# Fitting a minibinder to a bacterial glucosamidase-like domain

The surface this binder covers is made of helices and the loops beside them, with nonpolar side chains lying among charged ones. It belongs to a bacterial mannosyl-glycoprotein endo-beta-N-acetylglucosamidase-like domain-containing protein, and the binder is a helical minibinder of 88 residues.

Target sequence: MKYLYILISFFALLPLSASQTKLTDFTVDMIPKQISISVKKNRFFSLIVAPVQKVHLEFIEKYLRIKNDMQNNTNLVEIQTLKEYYNIKTDLELLYALKPHPQSIVLAQAAMESAWGTSRFFREANNIFGMWSSNPKEPRIAAGIKRKGIKTIWLKKFKTLEASIRSYYRLMAKGKSYKAFRKTRYETDDVHLIVKKLDKYSEIGDLYGKQLSHVIRFNELTKYDK

Starting binder sequence: SERERLFQELRRVIYGGPLSMEGLERLLEIIKRASEEVLSREGAPDQEPILLVTLFNEVVAAVDSGDPDSPEVREAFEEYERFIRANR

This is the structural model for those sequences.
């Protein structure tokens, strides 16, 4: 079924005592009762910008090191090991896999997939992107309330938001559907061109990249792409 | 308006009976047209595309789980409905 790869966003409001509502005290697991869109966005960014910046830095540093090693013909064993891990044959394809896309794209996808960090899987599982689990031996949560005769969809449970972002970057680096996306993010820093190559990320196809471009522009997310 | 027509069409399908594969395909088409309409408007709020993606994903999950009367689909649609009413 072509719909098996859609990331599920699950929105549930779990009210808290009004006395706990402060902008600077936000936590992943709790949403203040009757939250405005402005407060919802502020909470989201306060929780996720730092993890996104940290993980992006990890990936860009590895990319730059491996690129330098290729230019100097050093660390050839590690380069070969990475090619095997990513199931690729050329240095150029490895650079496509290793170069992380800009943070603005990650932030826009996180906003869309988690409904600004309010989804149950974001709050209960640190699962920003709604990543499904097919392995019953890993930590996971049910996507919805279990009901008789209804198939349970399972979502990965992560220890941290950083772990979720690392898993997301690895998916984007290995997924067969994202070959054109990887090449484009390597060739240009124009995030609006890059997101056009995410047409296989969602069943809405070309509209996904257009929606991401809109979120990036409306919230000026490219300020995080330093 | 086109936005109001698409909203009423979406509402009719969601409340008009059990979700089947045929009903899902119709909802996906309506949601795609609604998304195109939103993106064609200058200054459209960025929350509306996210509400439509959320609804889309819940409809797909309902079909994939075999849930013809998914409370998650209804909750996502009600949130979108509240947004539409607040922004008429």
């Amino acid at each position: 079924m072509k719909y098996l790869y859609i990331l599920i966003s699950f929105f549930a409001l779990l009210p808290l005592s009004a006395s706990q509502t402060k902008l600077t005290d936000f936590t992943v697991d709790m949403i203040p009762k009757q939250i405005s869109i402005s407060v919802k966005k502020n909470r989201f960014f306060s929780l996720i910008v730092a993890p996104v910046q940290k993980v992006h830095l990890e990936f860009i540093e590895k990319y730059l090191r491996i690129k330098n090693d290729m230019q100097n013909n050093t660390n050839l064993v590690e380069i070969q090991t990475l090619k095997e891990y990513y199931n690729i044959k050329t240095d150029l394809e490895l650079l496509y896999a290793l170069k992380p896309h800009p943070q603005s794209i990650v932030l826009a996808q996180a906003a869309m997939e988690s409904a600004w960090g309010t989804s149950r899987f974001f709050r209960e599982a640190n699962n920003i992107f709604g990543m499904w689990s097919s392995n019953p031996k890993e930590p996971r949560i049910a996507a919805g309330i279990k009901r008789k005769g209804i198939k349970t969809i399972w979502l990965k449970k992560f220890k941290t938001l950083e772990a979720s972002i690392r898993s997301y970057y690895r998916l984007m680096a290995k997924g067969k559907s994202y070959k054109a996306f990887r090449k484009t993010r390597y060739e240009t820093d124009d995030v609006h061109l890059i997101v056009k190559k995410l047409d296989k990320y969602s069943e809405i196809g070309d509209l996904y990249g257009k929606q991401l471009s809109h979120v990036i522009r409306f919230n000026e997310l490219t300020k995080y792409d330093k | 308006s086109e936005r109001e027509r698409l909203f009423q069409e979406l509402r009719r399908v969601i409340y008009g009976g059990p979700l089947s594969m045929e009903g899902l395909e119709r909802l996906l088409e309506i949601i795609k047209r609604a998304s195109e309409e939103v993106l064609s408007r200058e200054g459209a709020p960025d929350q509306e595309p996210i509400l439509l993606v959320t609804l889309f994903n819940e409809v797909v999950a309902a079909v994939d789980s075999g849930d013809p009367d998914s409370p998650e689909v209804r909750e996502a649609f009600e949130e979108y409905e509240r947004f539409i009413r607040a922004n008429r």

All structures and outcomes here are computed predictions, not measurements. Each mutant is built on and compared with the parent sequence, meaning the best design up to that point.

## Helices 2 and 3 and the loop between them

Once P45D and I50K are made, the binder is predicted to grip the target far more loosely than the parent sequence does. Binder P45 only grazes target H214 and F218, while I50, in helix 3, rests against target M112 and W116. The mutant cannot be placed reliably on the target. Putting a charged lysine among nonpolar side chains is a plausible cause, though losing the loop's proline may also matter.

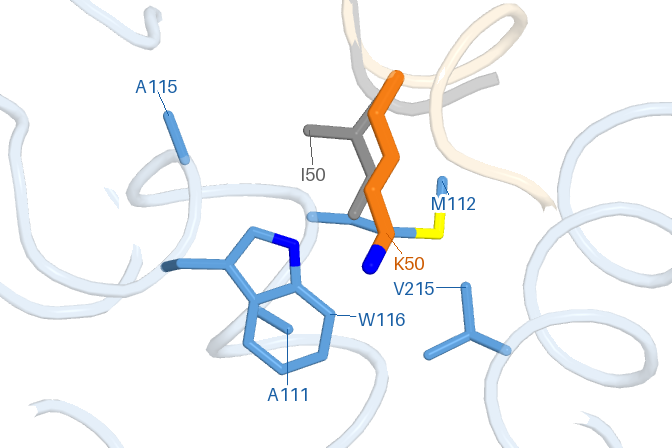
I50K is overlaid on the parent's pose near target M112, W116 and V215, with the old side chain gray, the new one orange and target residues blue. Throughout, dashed lines are the polar contacts of just the one model drawn; the discussion ignores those that don't recur across predictions.

With A44T and F56Y applied, predicted binding is greatly reduced. In the parent, the backbone of loop residue A44 hydrogen-bonds to target H214, and F56 in helix 3 lies against target E203 and I204. No dependable complex emerges for the mutant. A branched threonine might distort the loop, or the tyrosine hydroxyl might fit poorly, but the two effects cannot be separated.

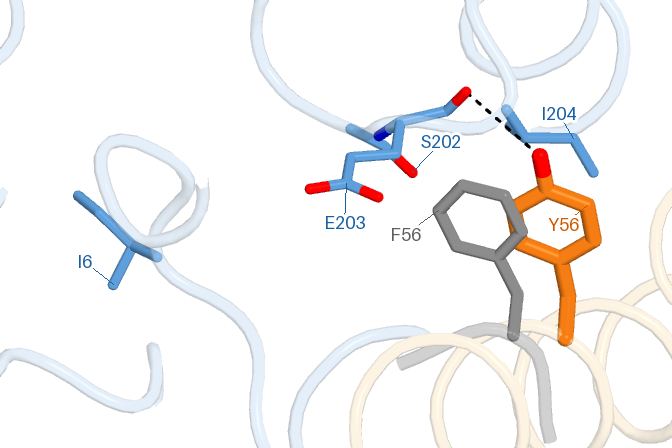
F56Y is shown with target S202, E203 and I204.

K32L, compared with the parent sequence, is predicted to reduce affinity sharply. Binder K32, in helix 2, leans on target I204 and L207. Leucine looks like a natural partner for these, yet the mutant's position on the target becomes uncertain. Lysine may suit this spot because its flexible stem offers nonpolar contact while its charged tip can reach water.

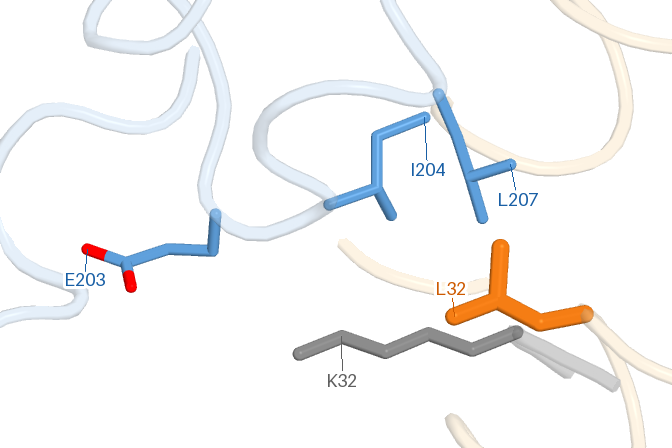
K32L is overlaid on the parent's pose beside target E203, I204 and L207.

## The loop after helix 3

Once D69A is in the sequence, affinity is expected to be much higher. Binder D69 has no lasting contact with the target, and the alanine only brushes target R147. Elsewhere, binder I50 gains contact with target A111, and binder D64 comes close to the like-charged target E203. Binder K32 leaves target L207, and binder S65 loses its backbone hydrogen bond to target K151.

These mixed shifts do not explain so large a gain, although the loop may settle differently without aspartate. D69A is carried forward.

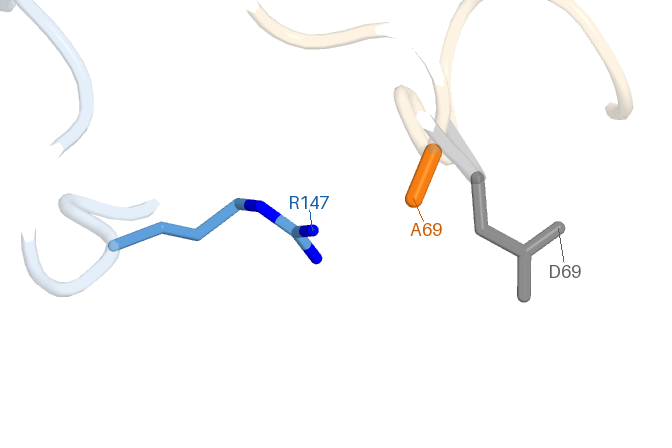
D69A is shown with target R147.

## Helix 3 and its neighboring helices

Once L39T and I50F are made, the modelled grip is far looser than that of the parent sequence. Binder L39, in helix 2, sits against target K210, Q211 and H214, and binder I50 nestles among target A111, M112, W116 and V215. The mutant has no convincing bound arrangement. Phenylalanine keeps position 50 nonpolar but may be too bulky, while threonine may be too short to replace leucine.

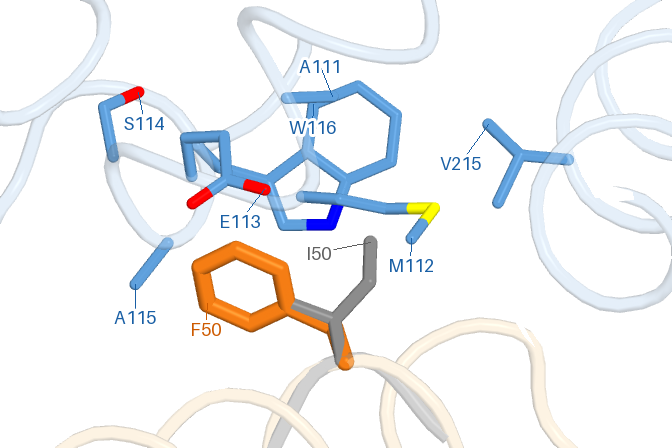
I50F is overlaid on the parent's pose among target A111, M112, W116 and V215.

With N57S and A61F applied, binding is predicted to fall steeply. Both positions are in helix 3, where N57 hydrogen-bonds to target E113 and A61 lightly touches target I153. The mutant's placement is too uncertain to reveal new contacts. Serine may fall short of the glutamate, or the rigid ring may crowd the target's loop.

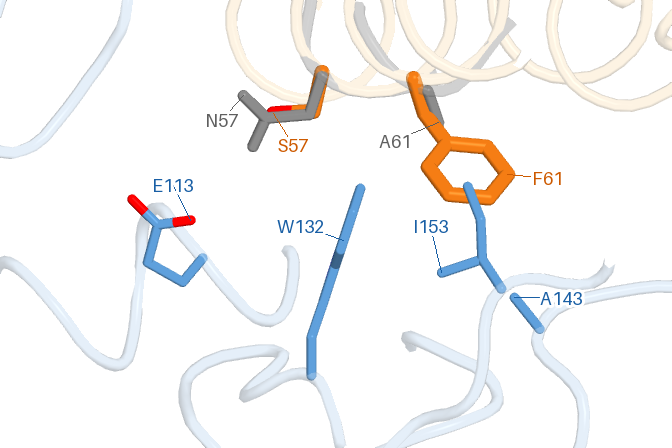
A61F and N57S are overlaid on the parent's pose near target E113, W132 and I153.

The pair N57L and V60R, compared with the parent sequence, is predicted to reduce affinity greatly. Binder V60 rests on target E203, and the arginine turns that contact into a salt bridge, while binder D64 no longer sits near this like charge. However, binder L57 only skims target M112 and E113, and the hydrogen bond is gone. That loss may outweigh the new charge pair, or arginine may itself fit badly. A new salt bridge does not guarantee a better design.

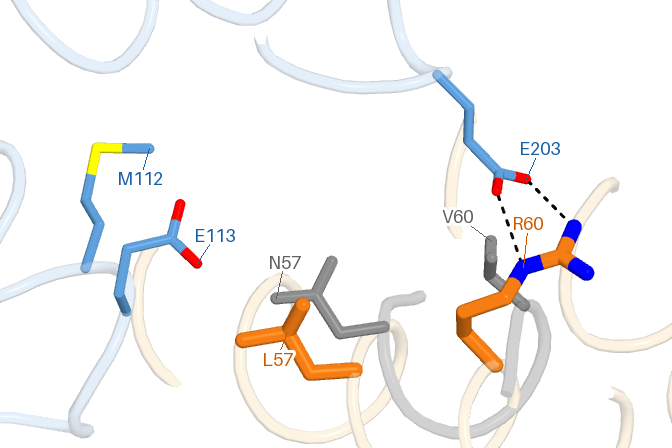
N57L and V60R are shown with target M112, E113 and E203.

Once F83P is in the sequence, computed affinity is much lower. Neither residue at this helix 4 position keeps a steady hold on the target, and a hydrogen bond gained between binder S35 and target Q211 does not explain a loss. Proline lacks the backbone hydrogen that a helix relies on, so the damage probably lies in the binder's own fold.

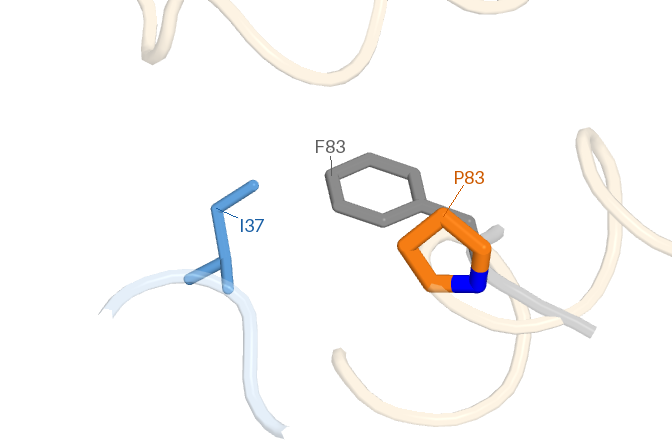
F83P is shown with target I37.

Once T54W and V60L are made in helix 3, the binder is expected to hold the target far more loosely than the parent sequence does. Binder T54 grazes target M112 and A115, and the tryptophan grazes only A115. Binder L60 lies on target E203, as valine did. The contacts change too little to explain the result, though the added bulk may hinder close seating of the helix.

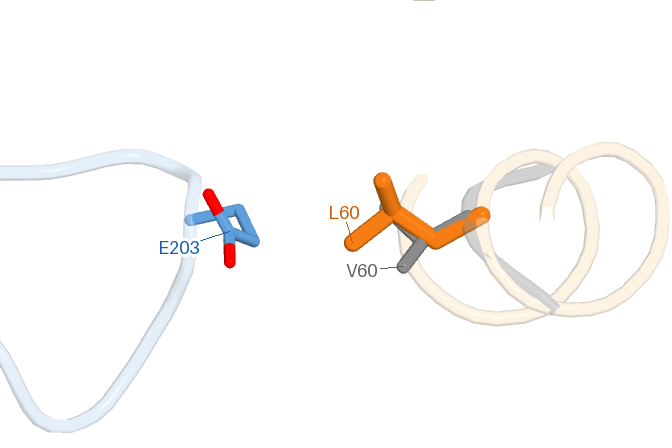
V60L is shown with target E203.

With T54W and S65M applied, modelled binding is strongly reduced. This time binder W54 presses against target F11 and A115. At the end of helix 3, methionine keeps serine's contact with target I153 and adds target I150. More contact thus need not mean a better fit. Tryptophan is the common suspect in this mutant and the previous one, but neither tests it alone.

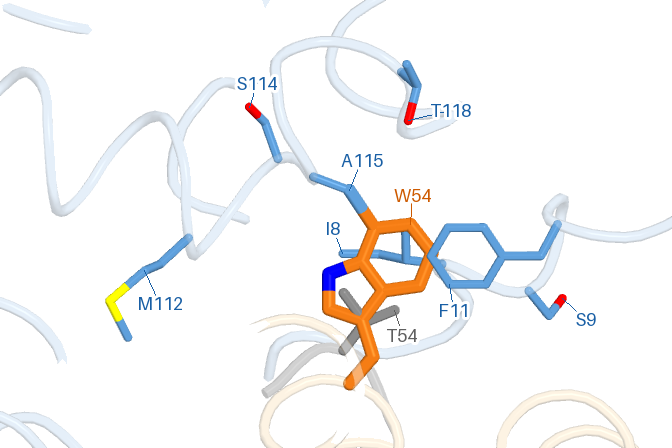
T54W is shown with target F11, M112, A115 and nearby residues.

## The end of helix 3

S65A, compared with the parent sequence, is predicted to roughly preserve affinity. Binder S65 rests on target I153, whereas alanine makes only glancing contact with target I150, K151 and I153. Binder K32 also regains target L207. The serine hydroxyl appears dispensable, and the parent stays as it is.

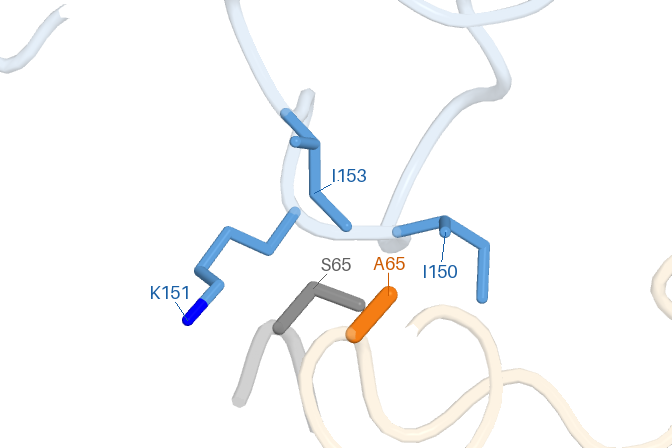
S65A is shown with target I150, K151 and I153.

Once A61R and S65A are in the sequence together, predicted affinity is higher. Where binder A61 hardly reached target I153, arginine lies against target F121, W132 and I153. Binder A65 keeps the contact with I153, and binder D64 trades its closeness to target E203 for a salt bridge with target K151.

Because S65A alone changes little, A61R probably supplies the gain, at least alongside alanine. Arginine can bend and lay its flat, charged end against aromatic rings, an adaptability that the earlier phenylalanine lacks. Both replacements join the parent sequence.

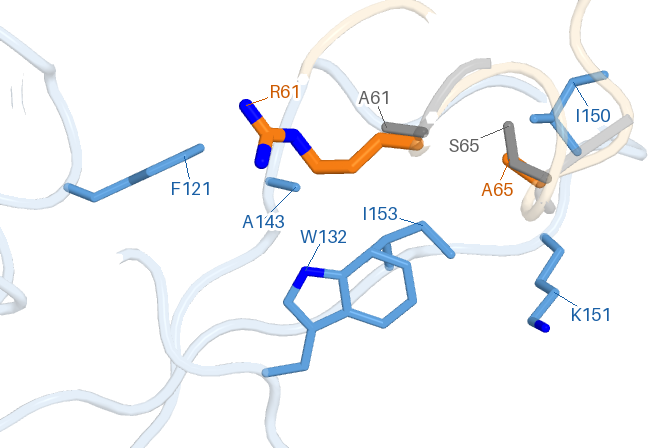
S65A and A61R are shown with target F121, W132, K151 and I153.

## Along helix 3 and into the adjoining loop

Once Q47E and A69E are made, the binder is predicted to grip about as tightly as the parent sequence does. At the start of helix 3, E47 touches target I37 just as glutamine did. In the loop, E69 replaces alanine's faint contact with a backbone hydrogen bond to target R147. An acid seems tolerable here, which suggests that the benefit of D69A is not simply removal of charge. Neither replacement is kept.

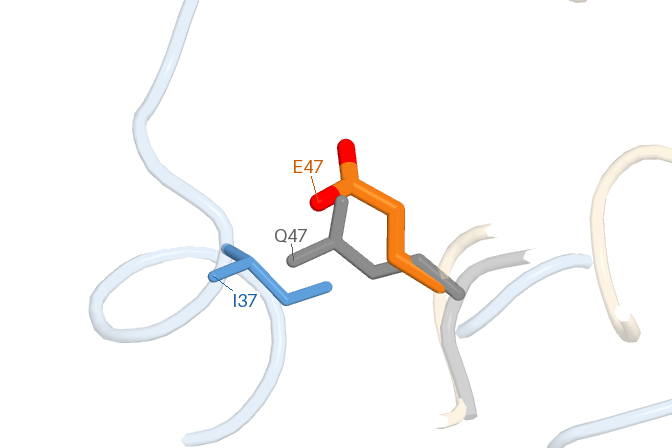
Q47E is shown with target I37.

With P49V and D64Y applied, binding is expected to be enhanced. Binder P49 scarcely meets target H214, while valine settles against target Q211 and H214. Binder Y64 keeps aspartate's contact with target W132, gives up target I153 and the salt bridge to K151, and hydrogen-bonds to target E203. Elsewhere, binder Q47 hydrogen-bonds to target W116, the backbones of binder A65 and target K151 pair up, and binder F83 reaches target I37.

Valine may fill space that proline leaves open, and tyrosine plausibly suits a site that is both aromatic and acidic. The credit cannot be divided, and both are carried forward.

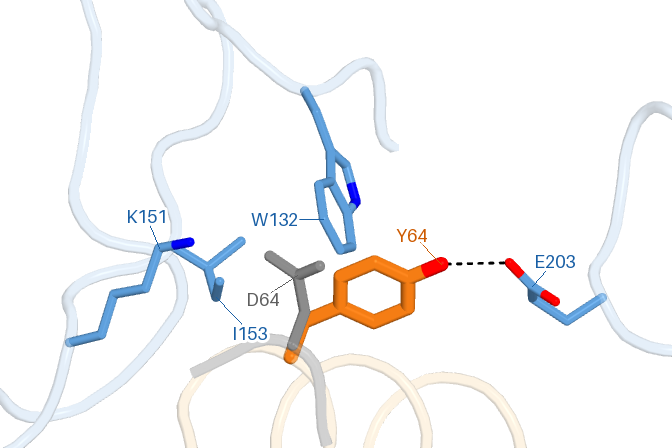
D64Y is shown with target W132, K151, I153 and E203.

F56H, compared with the parent sequence, is predicted to leave affinity about the same. Histidine lies against target E203 and I204, as phenylalanine does. A compact ring seems sufficient even when it is polar, so any harm from the earlier tyrosine might reflect its extra length. The parent keeps F56.

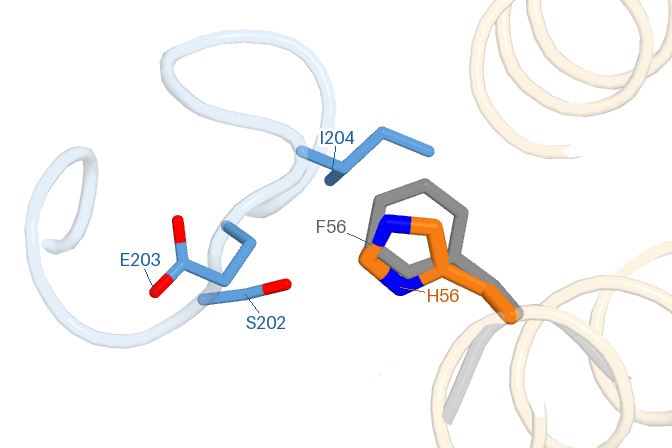
F56H is shown with target S202, E203 and I204.

## The whole interface

The best design of the series carries P49V, A61R, D64Y, S65A and D69A. Its interface is modelled with confidence, and its predicted binding is far better than that of the starting design.

Final binder sequence: SERERLFQELRRVIYGGPLSMEGLERLLEIIKRASEEVLSREGAPDQEVILLVTLFNEVVRAVYAGDPASPEVREAFEEYERFIRANR

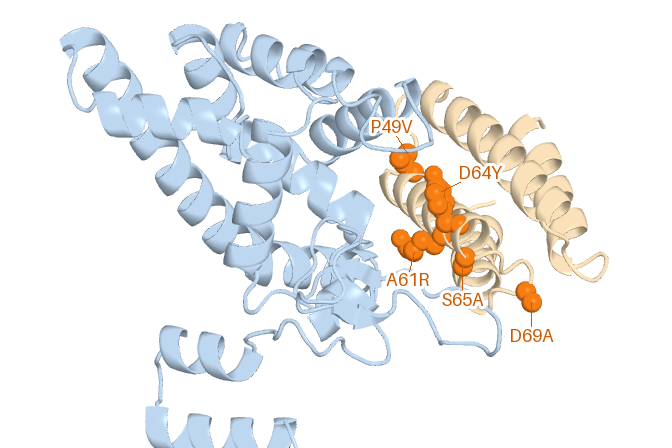
The final complex is shown with the target pale blue, the binder pale orange and the side chains that differ from the start as orange spheres.

The predictions favor a binder whose helix 3 carries most of the interface. At its center, they favor a medium-sized aliphatic residue, I50, against target M112, W116 and V215, and a hydrogen-bonding residue, N57, facing target E113. A compact ring at binder position 56 and valine at 60 cover target E203, while valine at 49 meets target Q211 and H214. Near target W132, the favored combination is arginine at 61, tyrosine at 64 and a small residue at 65.

At the edges, the favored design keeps K32 and L39 in helix 2, along with salt bridges from binder D46 to target K41 and from binder D67 to target R147. The predictions argue directly against leucine at 32, aspartate at 69 and proline at 83. Less firmly, because the evidence comes from paired replacements, they also disfavor charge or extra bulk at 50, tryptophan at 54, larger side chains at 60 and loss of the asparagine at 57.